The target is a DUF6894 family protein from Sphingomonas: MERPPADVFFDAMPRFYIHLENGEGVLEDEVGRDCADEQAARKEAVCAGADIIADELKGGFSSVTVTLVIEDQDHVRLMQVPMTASIT

The starting nanobody, numbered sequentially along its chain: EVQLVESGGGLVQAGGSLRLSCAASGSISNVYVSRWYRQAPGKQRELVASIYSGGSTYYVDSVKGRFTISRDNAENTLYLQMNSLKPEDTAVYYCWDFALGGGFRRYWGQGTQVTVSS

Folding the sequences together gives this model.
Amino acid sequence: MERPPADVFFDAMPRFYIHLENGEGVLEDEVGRDCADEQAARKEAVCAGADIIADELKGGFSSVTVTLVIEDQDHVRLMQVPMTASIT
Amino acid sequence: EVQLVESGGGLVQAGGSLRLSCAASGSISNVYVSRWYRQAPGKQRELVASIYSGGSTYYVDSVKGRFTISRDNAENTLYLQMNSLKPEDTAVYYCWDFALGGGFRRYWGQGTQVTVSS
Repeated sequence: MERPPADVFFDAMPRFYIHLENGEGVLEDEVGRDCADEQAARKEAVCAGADIIADELKGGFSSVTVTLVIEDQDHVRLMQVPMTASIT
Repeated sequence: EVQLVESGGGLVQAGGSLRLSCAASGSISNVYVSRWYRQAPGKQRELVASIYSGGSTYYVDSVKGRFTISRDNAENTLYLQMNSLKPEDTAVYYCWDFALGGGFRRYWGQGTQVTVSS
């Protein structure tokens, strides 16, 4: 039985790791997730960062900084997404 | 479906102590922050304490020096040591986790009652 070509988007979704950095260090994503591409992985990281920021602000913090670090399945760093919010 | 389960609540006299525990019913990977919230009757749910993956803690002013949040990462269990309890600490206490594993999910417990009598 022949396998579909590697460019069939259902067959070979790449795996990405999205780590969380803050002032204390790095929380490593040991599980990862499958995303269609780097842009989809970035969108997921932004959504996660926004959720963290929202929860922290609702919890009464006036300044929140997190950085999401995206790696490919070989753990090569592709990008980082620094996110900051403050209430003055 | 993973759920958080609190235990350790109960009735205690003012000045007493309780230790709350919060355990997951399954595996939760890469917890970023864990929190305890509480809700007294007729009040909004309020944050009590937080502990981050790096070990930093935060406490609401009304419990500083009396409550201690901690986490056993090997057993994936969150604790709240409550000392010098006051009647105003009476509430349902909820644990909460935010985790990177499994798609950046929030997990809530069902709550445990703490009642402090004078």

All structures and binding changes described here are computed predictions, not measurements.

## Mutant 1: Tyr32Phe and Leu100Phe

Think of Tyr32Phe with Leu100Phe as a downgrade to predicted binding. In the parent, here the starting design, Tyr32 of CDR1 lies against the target's Leu20, Leu27 and Ile52. Leu100 of CDR3 shares Leu27, and its backbone hydrogen-bonds to target Arg33. The mutant cannot be placed reliably, and neither substitution can be singled out.

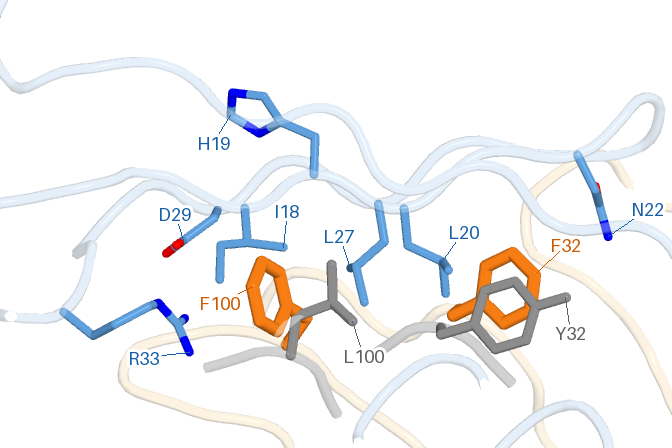
Tyr32Phe and Leu100Phe near target Leu20, Leu27 and Arg33, with old side chains gray, new ones orange and target residues blue. In every panel, a dashed line is a polar contact in that particular model; a bond that most other predictions lack is treated as absent in the text.

## Mutant 2: Phe104Tyr

The Phe104Tyr mutant is predicted to bind less tightly than the parent. Phe104, in CDR3, rests against the target's Ile18, Arg33 and Ala48. An added hydroxyl may be hard to accommodate in this setting, but the modelled complex is too uncertain to say.

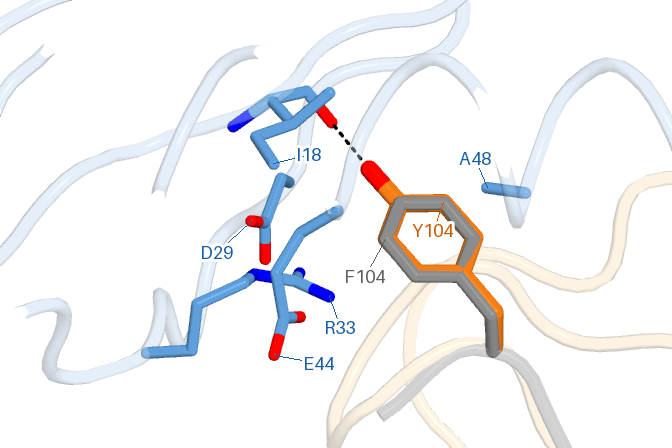
Phe104Tyr beside target Ile18, Arg33 and Ala48.

## Mutant 3: Ser29Asp

Under Ser29Asp, predicted affinity hardly moves. This CDR1 position only grazes target Val31 with either side chain, so the new charge apparently has little to act on.

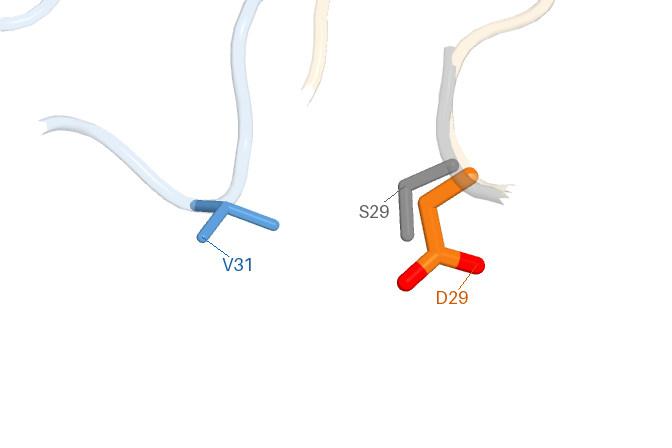
Ser29Asp beside target Val31.

## Mutant 4: Val31Ile

With Val31Ile in CDR1, the binder is expected to associate about as readily as the parent. Both side chains merely brush target Leu27, and the extra carbon finds no new partner.

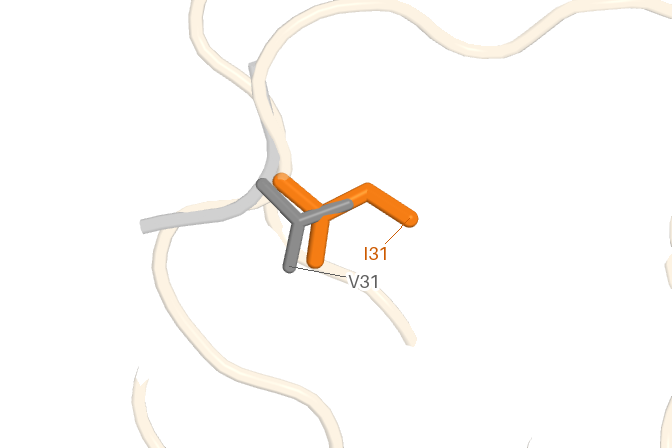
Val31Ile, with no target residue close enough to draw.

## Mutant 5: Phe98Val and Leu100Ala

The CDR3 pair Phe98Val and Leu100Ala seems to do little to predicted binding. Position 98 loses the target's Asp51 and Ile52, while Ala100 keeps Leu27 but loses the backbone bond to Arg33. New contacts may compensate: binder Asn30 and Gly102 hydrogen-bond to target Glu30 and Asp29 respectively, and Phe104 reaches target Leu20.

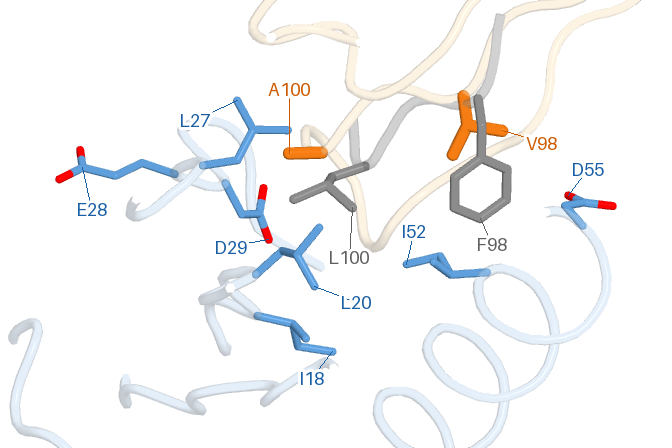
Phe98Val and Leu100Ala near target Leu27, Ile52 and Asp55.

## Mutant 6: Phe104Val

Think of Phe104Val as roughly neutral for predicted binding. Valine keeps target Ala48 but lets go of Ile18 and Arg33. Binder Leu100 picks up target Ile52, while Gly54 loses its backbone bond to target Glu24. In this parent, the phenyl ring appears dispensable.

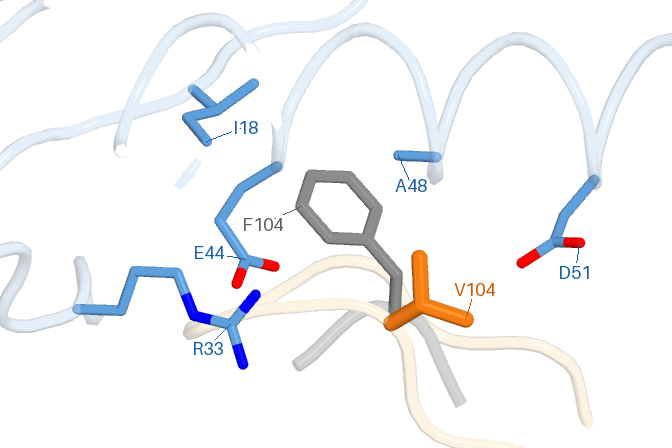
Phe104Val near target Ile18, Arg33 and Ala48.

## Mutant 7: Phe98Val

The complex with Phe98Val alone is predicted to be weaker than the parent's. Phenylalanine covers Asp51 and Ile52 on the target's helix, and with valine no dependable arrangement emerges. Mutant 5 tolerates the same substitution, so the ring's value seems to depend on position 100.

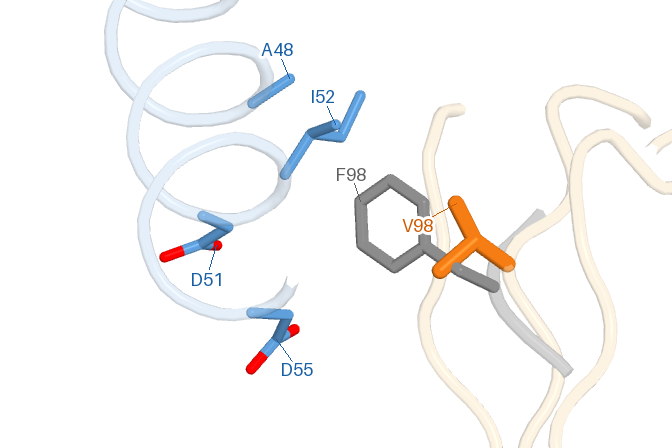
Phe98Val near target Asp51, Ile52 and Asp55.

## Mutant 8: Tyr58Gln and Leu100Ile

Under Tyr58Gln and Leu100Ile, predicted affinity moves upward. Gln58 in CDR2 retains tyrosine's contact with target Phe61. Ile100 keeps the target's Leu27 and Arg33 and adds Leu20 and Asp29, while the Gly102 backbone also bonds to Asp29. Isoleucine's branching may suit the leucine patch, though neither substitution is tested alone. This mutant becomes the parent.

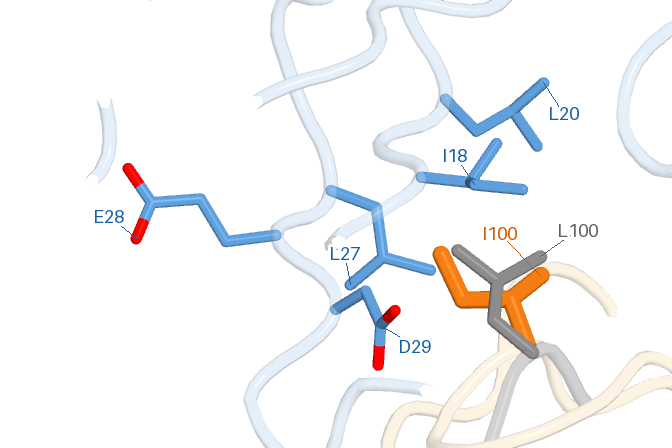
Leu100Ile among target Leu20, Leu27 and Asp29.

## Mutant 9: Val33Leu and Gly101Met

Carrying Val33Leu and Gly101Met, the binder is expected to associate less readily. CDR1 position 33 stays out of lasting contact, and Met101 in CDR3 only skims target Val31, where glycine also skimmed Asp29. Despite gains elsewhere, binder Asn30 loses target Leu27 and Glu30. Either larger side chain could be disturbing the loops.

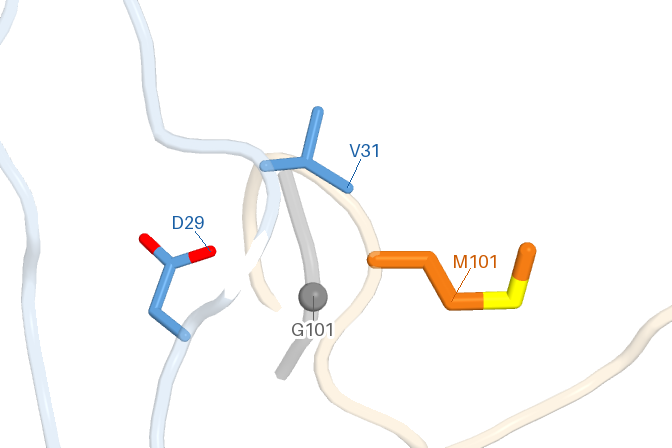
Gly101Met beside target Asp29 and Val31.

## Mutant 10: Ser53Met

The Ser53Met substitution in CDR2 seems to hurt predicted binding. Methionine keeps target Leu27 and adds Gly25, but binder Asn30 loses target Glu30, and Arg35 loses its salt bridge to target Glu56. The long side chain may fit poorly against this loop.

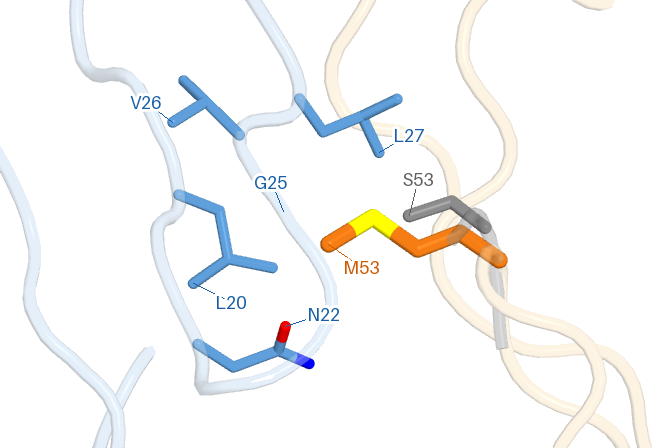
Ser53Met beside target Gly25 and Leu27.

## Mutant 11: Phe104Tyr

Think of Phe104Tyr on the current parent as an upgrade to predicted binding. Tyrosine keeps the target's Ile18 and Ala48, trades Leu68 for Asp29, and hydrogen-bonds to the Ile18 backbone. Binder Ser29, Asn30 and Gly101 form new bonds to target Glu30, although some earlier CDR1 contacts go.

Mutant 2 carries the same substitution, so the intervening changes at 58 and 100 presumably let the hydroxyl find its partner. Tyr104 is carried forward.

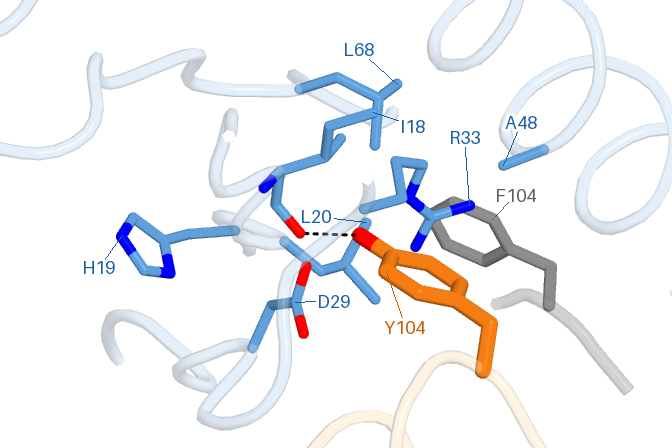
Phe104Tyr among target Ile18, Asp29, Ala48 and Leu68.

## Mutant 12: Tyr32Arg and Phe98Leu

The mutant with Tyr32Arg and Phe98Leu is predicted to bind far less tightly. In the parent, Tyr32 covers the target's Leu20, Leu27 and Ile52 and hydrogen-bonds to Glu56, while Phe98 also meets Ile52. No trustworthy complex emerges. Burying a charge among hydrophobic residues is plausibly costly, but losing Phe98 may matter too.

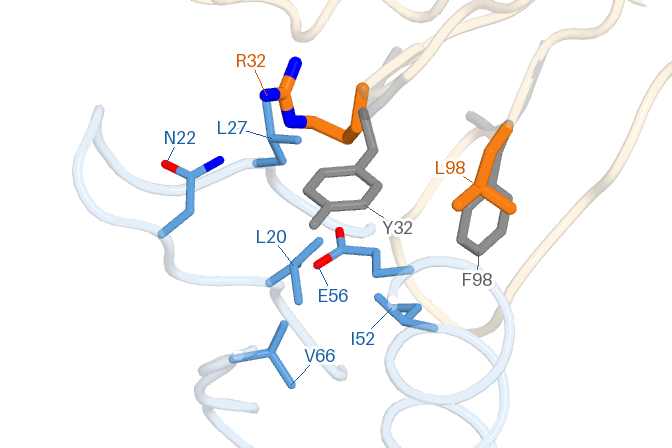
Tyr32Arg and Phe98Leu laid onto the parent's pose, near target Leu20, Leu27, Ile52 and Glu56.

## Mutant 13: Val31Ile

Under Val31Ile, predicted affinity now rises. As in mutant 4, both side chains only brush target Leu27, so the contacts do not explain the gain. Ile31 joins the parent.

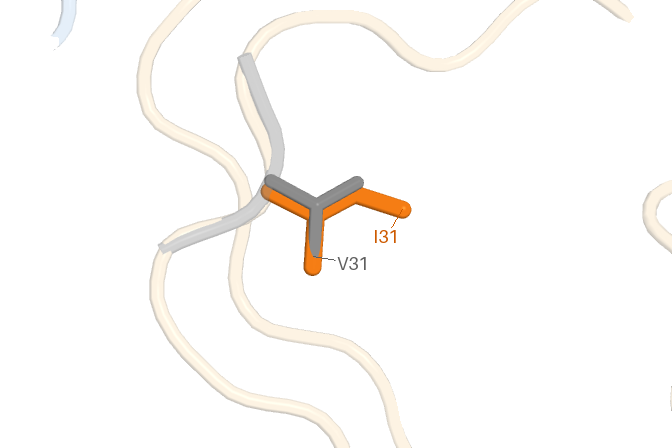
Val31Ile, with no target residue within drawing range.

## Mutant 14: Ser53Met

With Ser53Met, the binder is expected to associate less readily than the updated parent. Methionine reaches the target's Glu24 and Gly25 as well as Leu27. As in mutant 10, touching more of the target brings no benefit, suggesting that a small residue fits better.

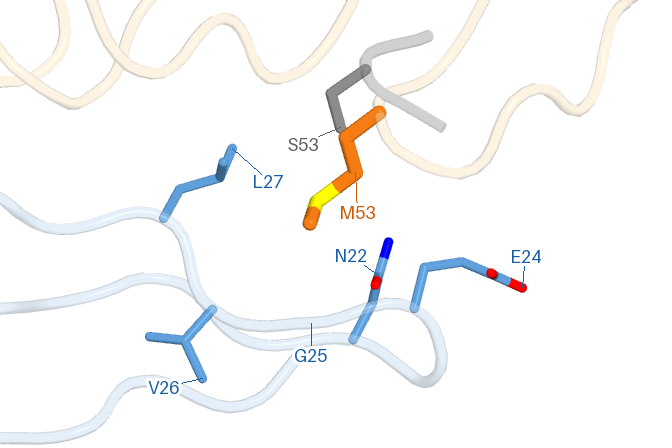
Ser53Met beside target Glu24, Gly25 and Leu27.

## Mutant 15: Val33Ser

The Val33Ser substitution seems to hurt predicted binding greatly. Neither residue holds onto the target, and binder Arg35 and Arg106 even gain polar contacts with target Asp55 and Asp51 respectively. The contacts leave the loss unexplained; valine may support the binder's own loop structure.

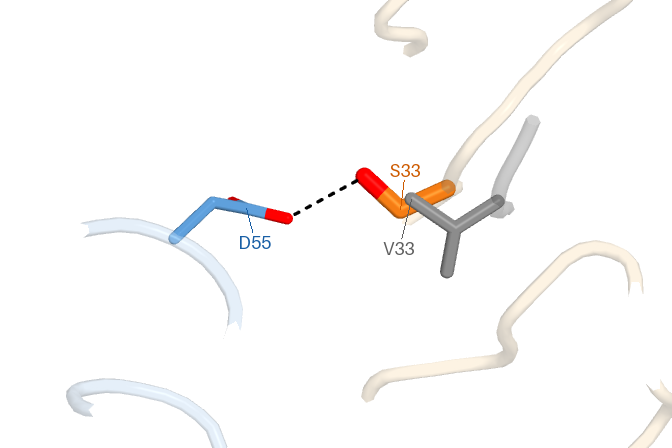
Val33Ser near target Asp55.

## Mutant 16: Tyr104Phe

Think of Tyr104Phe as a large downgrade to predicted binding. The ring still meets the target's Ile18, Ala48 and Leu68, but loses Ile52 and the bond to the Ile18 backbone. CDR1 also loses hydrogen bonds to target Glu30 and Glu56, and gains by binder Arg35 and Trp96 do not compensate. Only a hydroxyl is removed, which suggests that it anchors this arrangement.

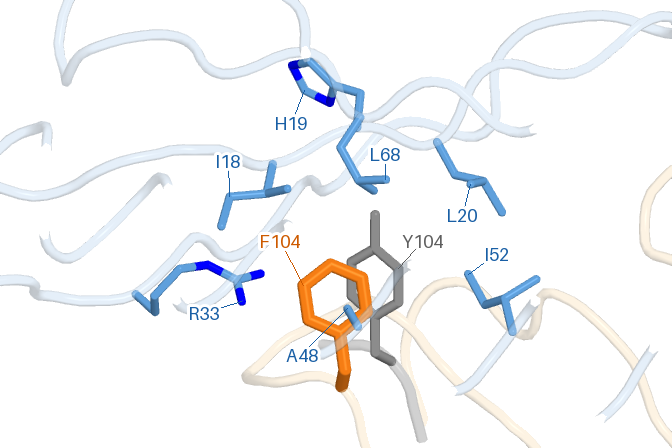
Tyr104Phe among target Ile18, Ala48, Ile52 and Leu68.

## Mutant 17: Asn30Asp

The Asn30Asp mutant is predicted to bind about as tightly as the parent. Asn30 in CDR1 touches target Leu27 and hydrogen-bonds to Glu30 and the Glu28 backbone. Aspartate bonds to the Glu30 backbone instead, placing its charge near the target's acidic Asp29 and Glu30. New contacts with target Asp55 and Gly59 may offset the repulsion and lost bonds. Asn30 stays.

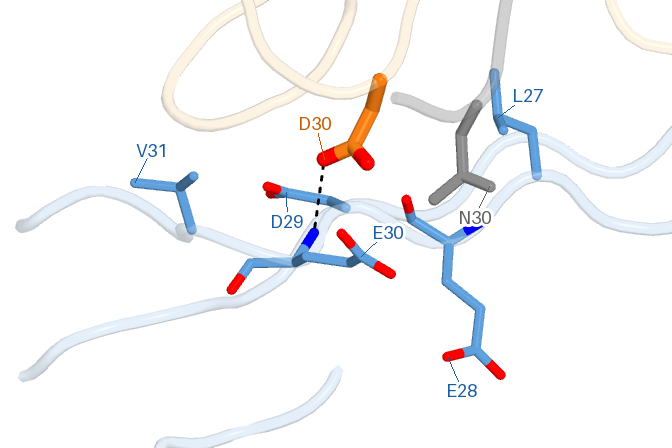
Asn30Asp beside target Leu27, Glu28, Asp29 and Glu30.

## Mutant 18: Ser56Arg and Tyr104Phe

Under Ser56Arg and Tyr104Phe, predicted affinity falls steeply. CDR2 position 56 goes from no lasting contact to grazing the target's Glu24 and Phe61. Phe104 keeps tyrosine's hydrophobic partners but lacks the bond to target Ile18. Given mutant 16, the missing hydroxyl is probably explanation enough.

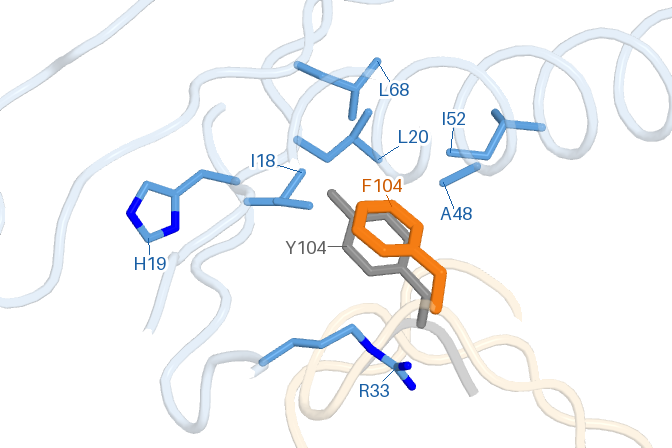
Tyr104Phe near target Ile18, Ala48, Ile52 and Leu68.

## Mutant 19: Ile100Leu and Tyr104Phe

With Ile100Leu and Tyr104Phe, the binder is expected to associate far less readily. These reversions remove the isoleucine lying against the target's Leu20, Leu27 and Asp29, along with the hydroxyl bonded to Ile18. The resulting placement is unreliable. Tyr104Phe is very costly alone, so leucine's share is unknown.

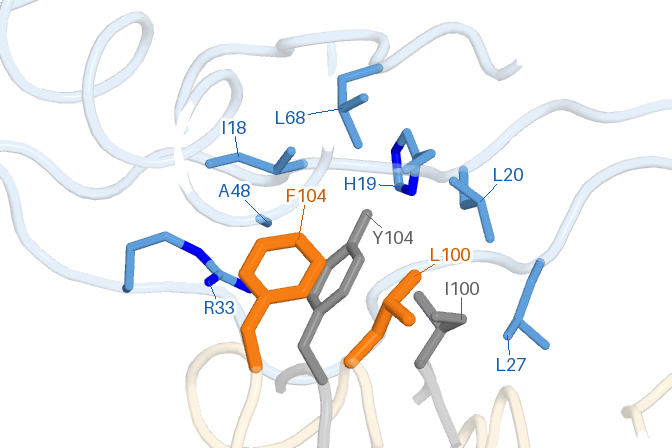
Ile100Leu and Tyr104Phe near target Ile18, Leu20, Leu27 and Ala48.

## What the predictions favor

The best design is mutant 13, which carries Val31Ile, Tyr58Gln, Leu100Ile and Phe104Tyr. Its predicted binding is far better than the start's, and its modelled interface is moderately confident.

Its sequence is: EVQLVESGGGLVQAGGSLRLSCAASGSISNIYVSRWYRQAPGKQRELVASIYSGGSTQYVDSVKGRFTISRDNAENTLYLQMNSLKPEDTAVYYCWDFAIGGGYRRYWGQGTQVTVSS

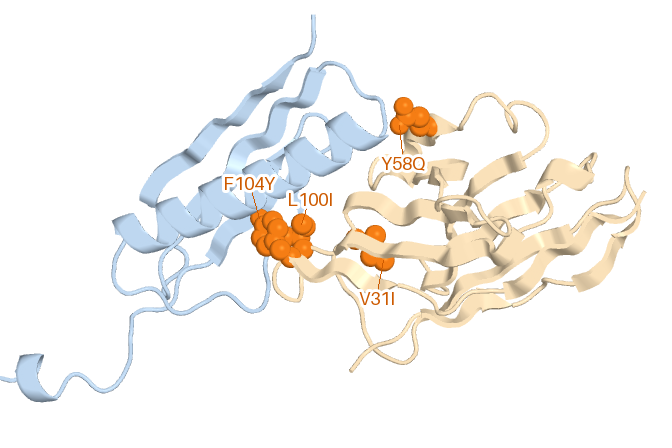
The final complex, with the target pale blue, the binder pale orange and the changed side chains as orange spheres.

The predictions favor covering the target's hydrophobic Ile18, Leu20, Leu27, Ala48, Ile52 and Leu68 with aromatics at binder positions 32, 98 and 104 and isoleucine at 100. Tyrosine at 104 has the clearest support: with Gln58 and Ile100 present, its hydroxyl reaches the target's Ile18 backbone.

Around this patch, the favored design meets an acidic rim with hydrogen-bond donors. Binder Ser29, Asn30 and the Gly101 backbone engage target Glu30, while Tyr32 and Tyr52 bond to target Glu56. Binder Arg106 forms a salt bridge with target Asp55, and Gln58 bonds to the target's Gly59 backbone beside Phe61.

The predictions also favor isoleucine at binder position 31 and valine at 33, though neither makes much contact. They disfavor methionine at 53, serine at 33, removing the Tyr104 hydroxyl, and replacing the aromatics at 32 and 98 together. Aspartate at 29 or 30 offers no predicted gain.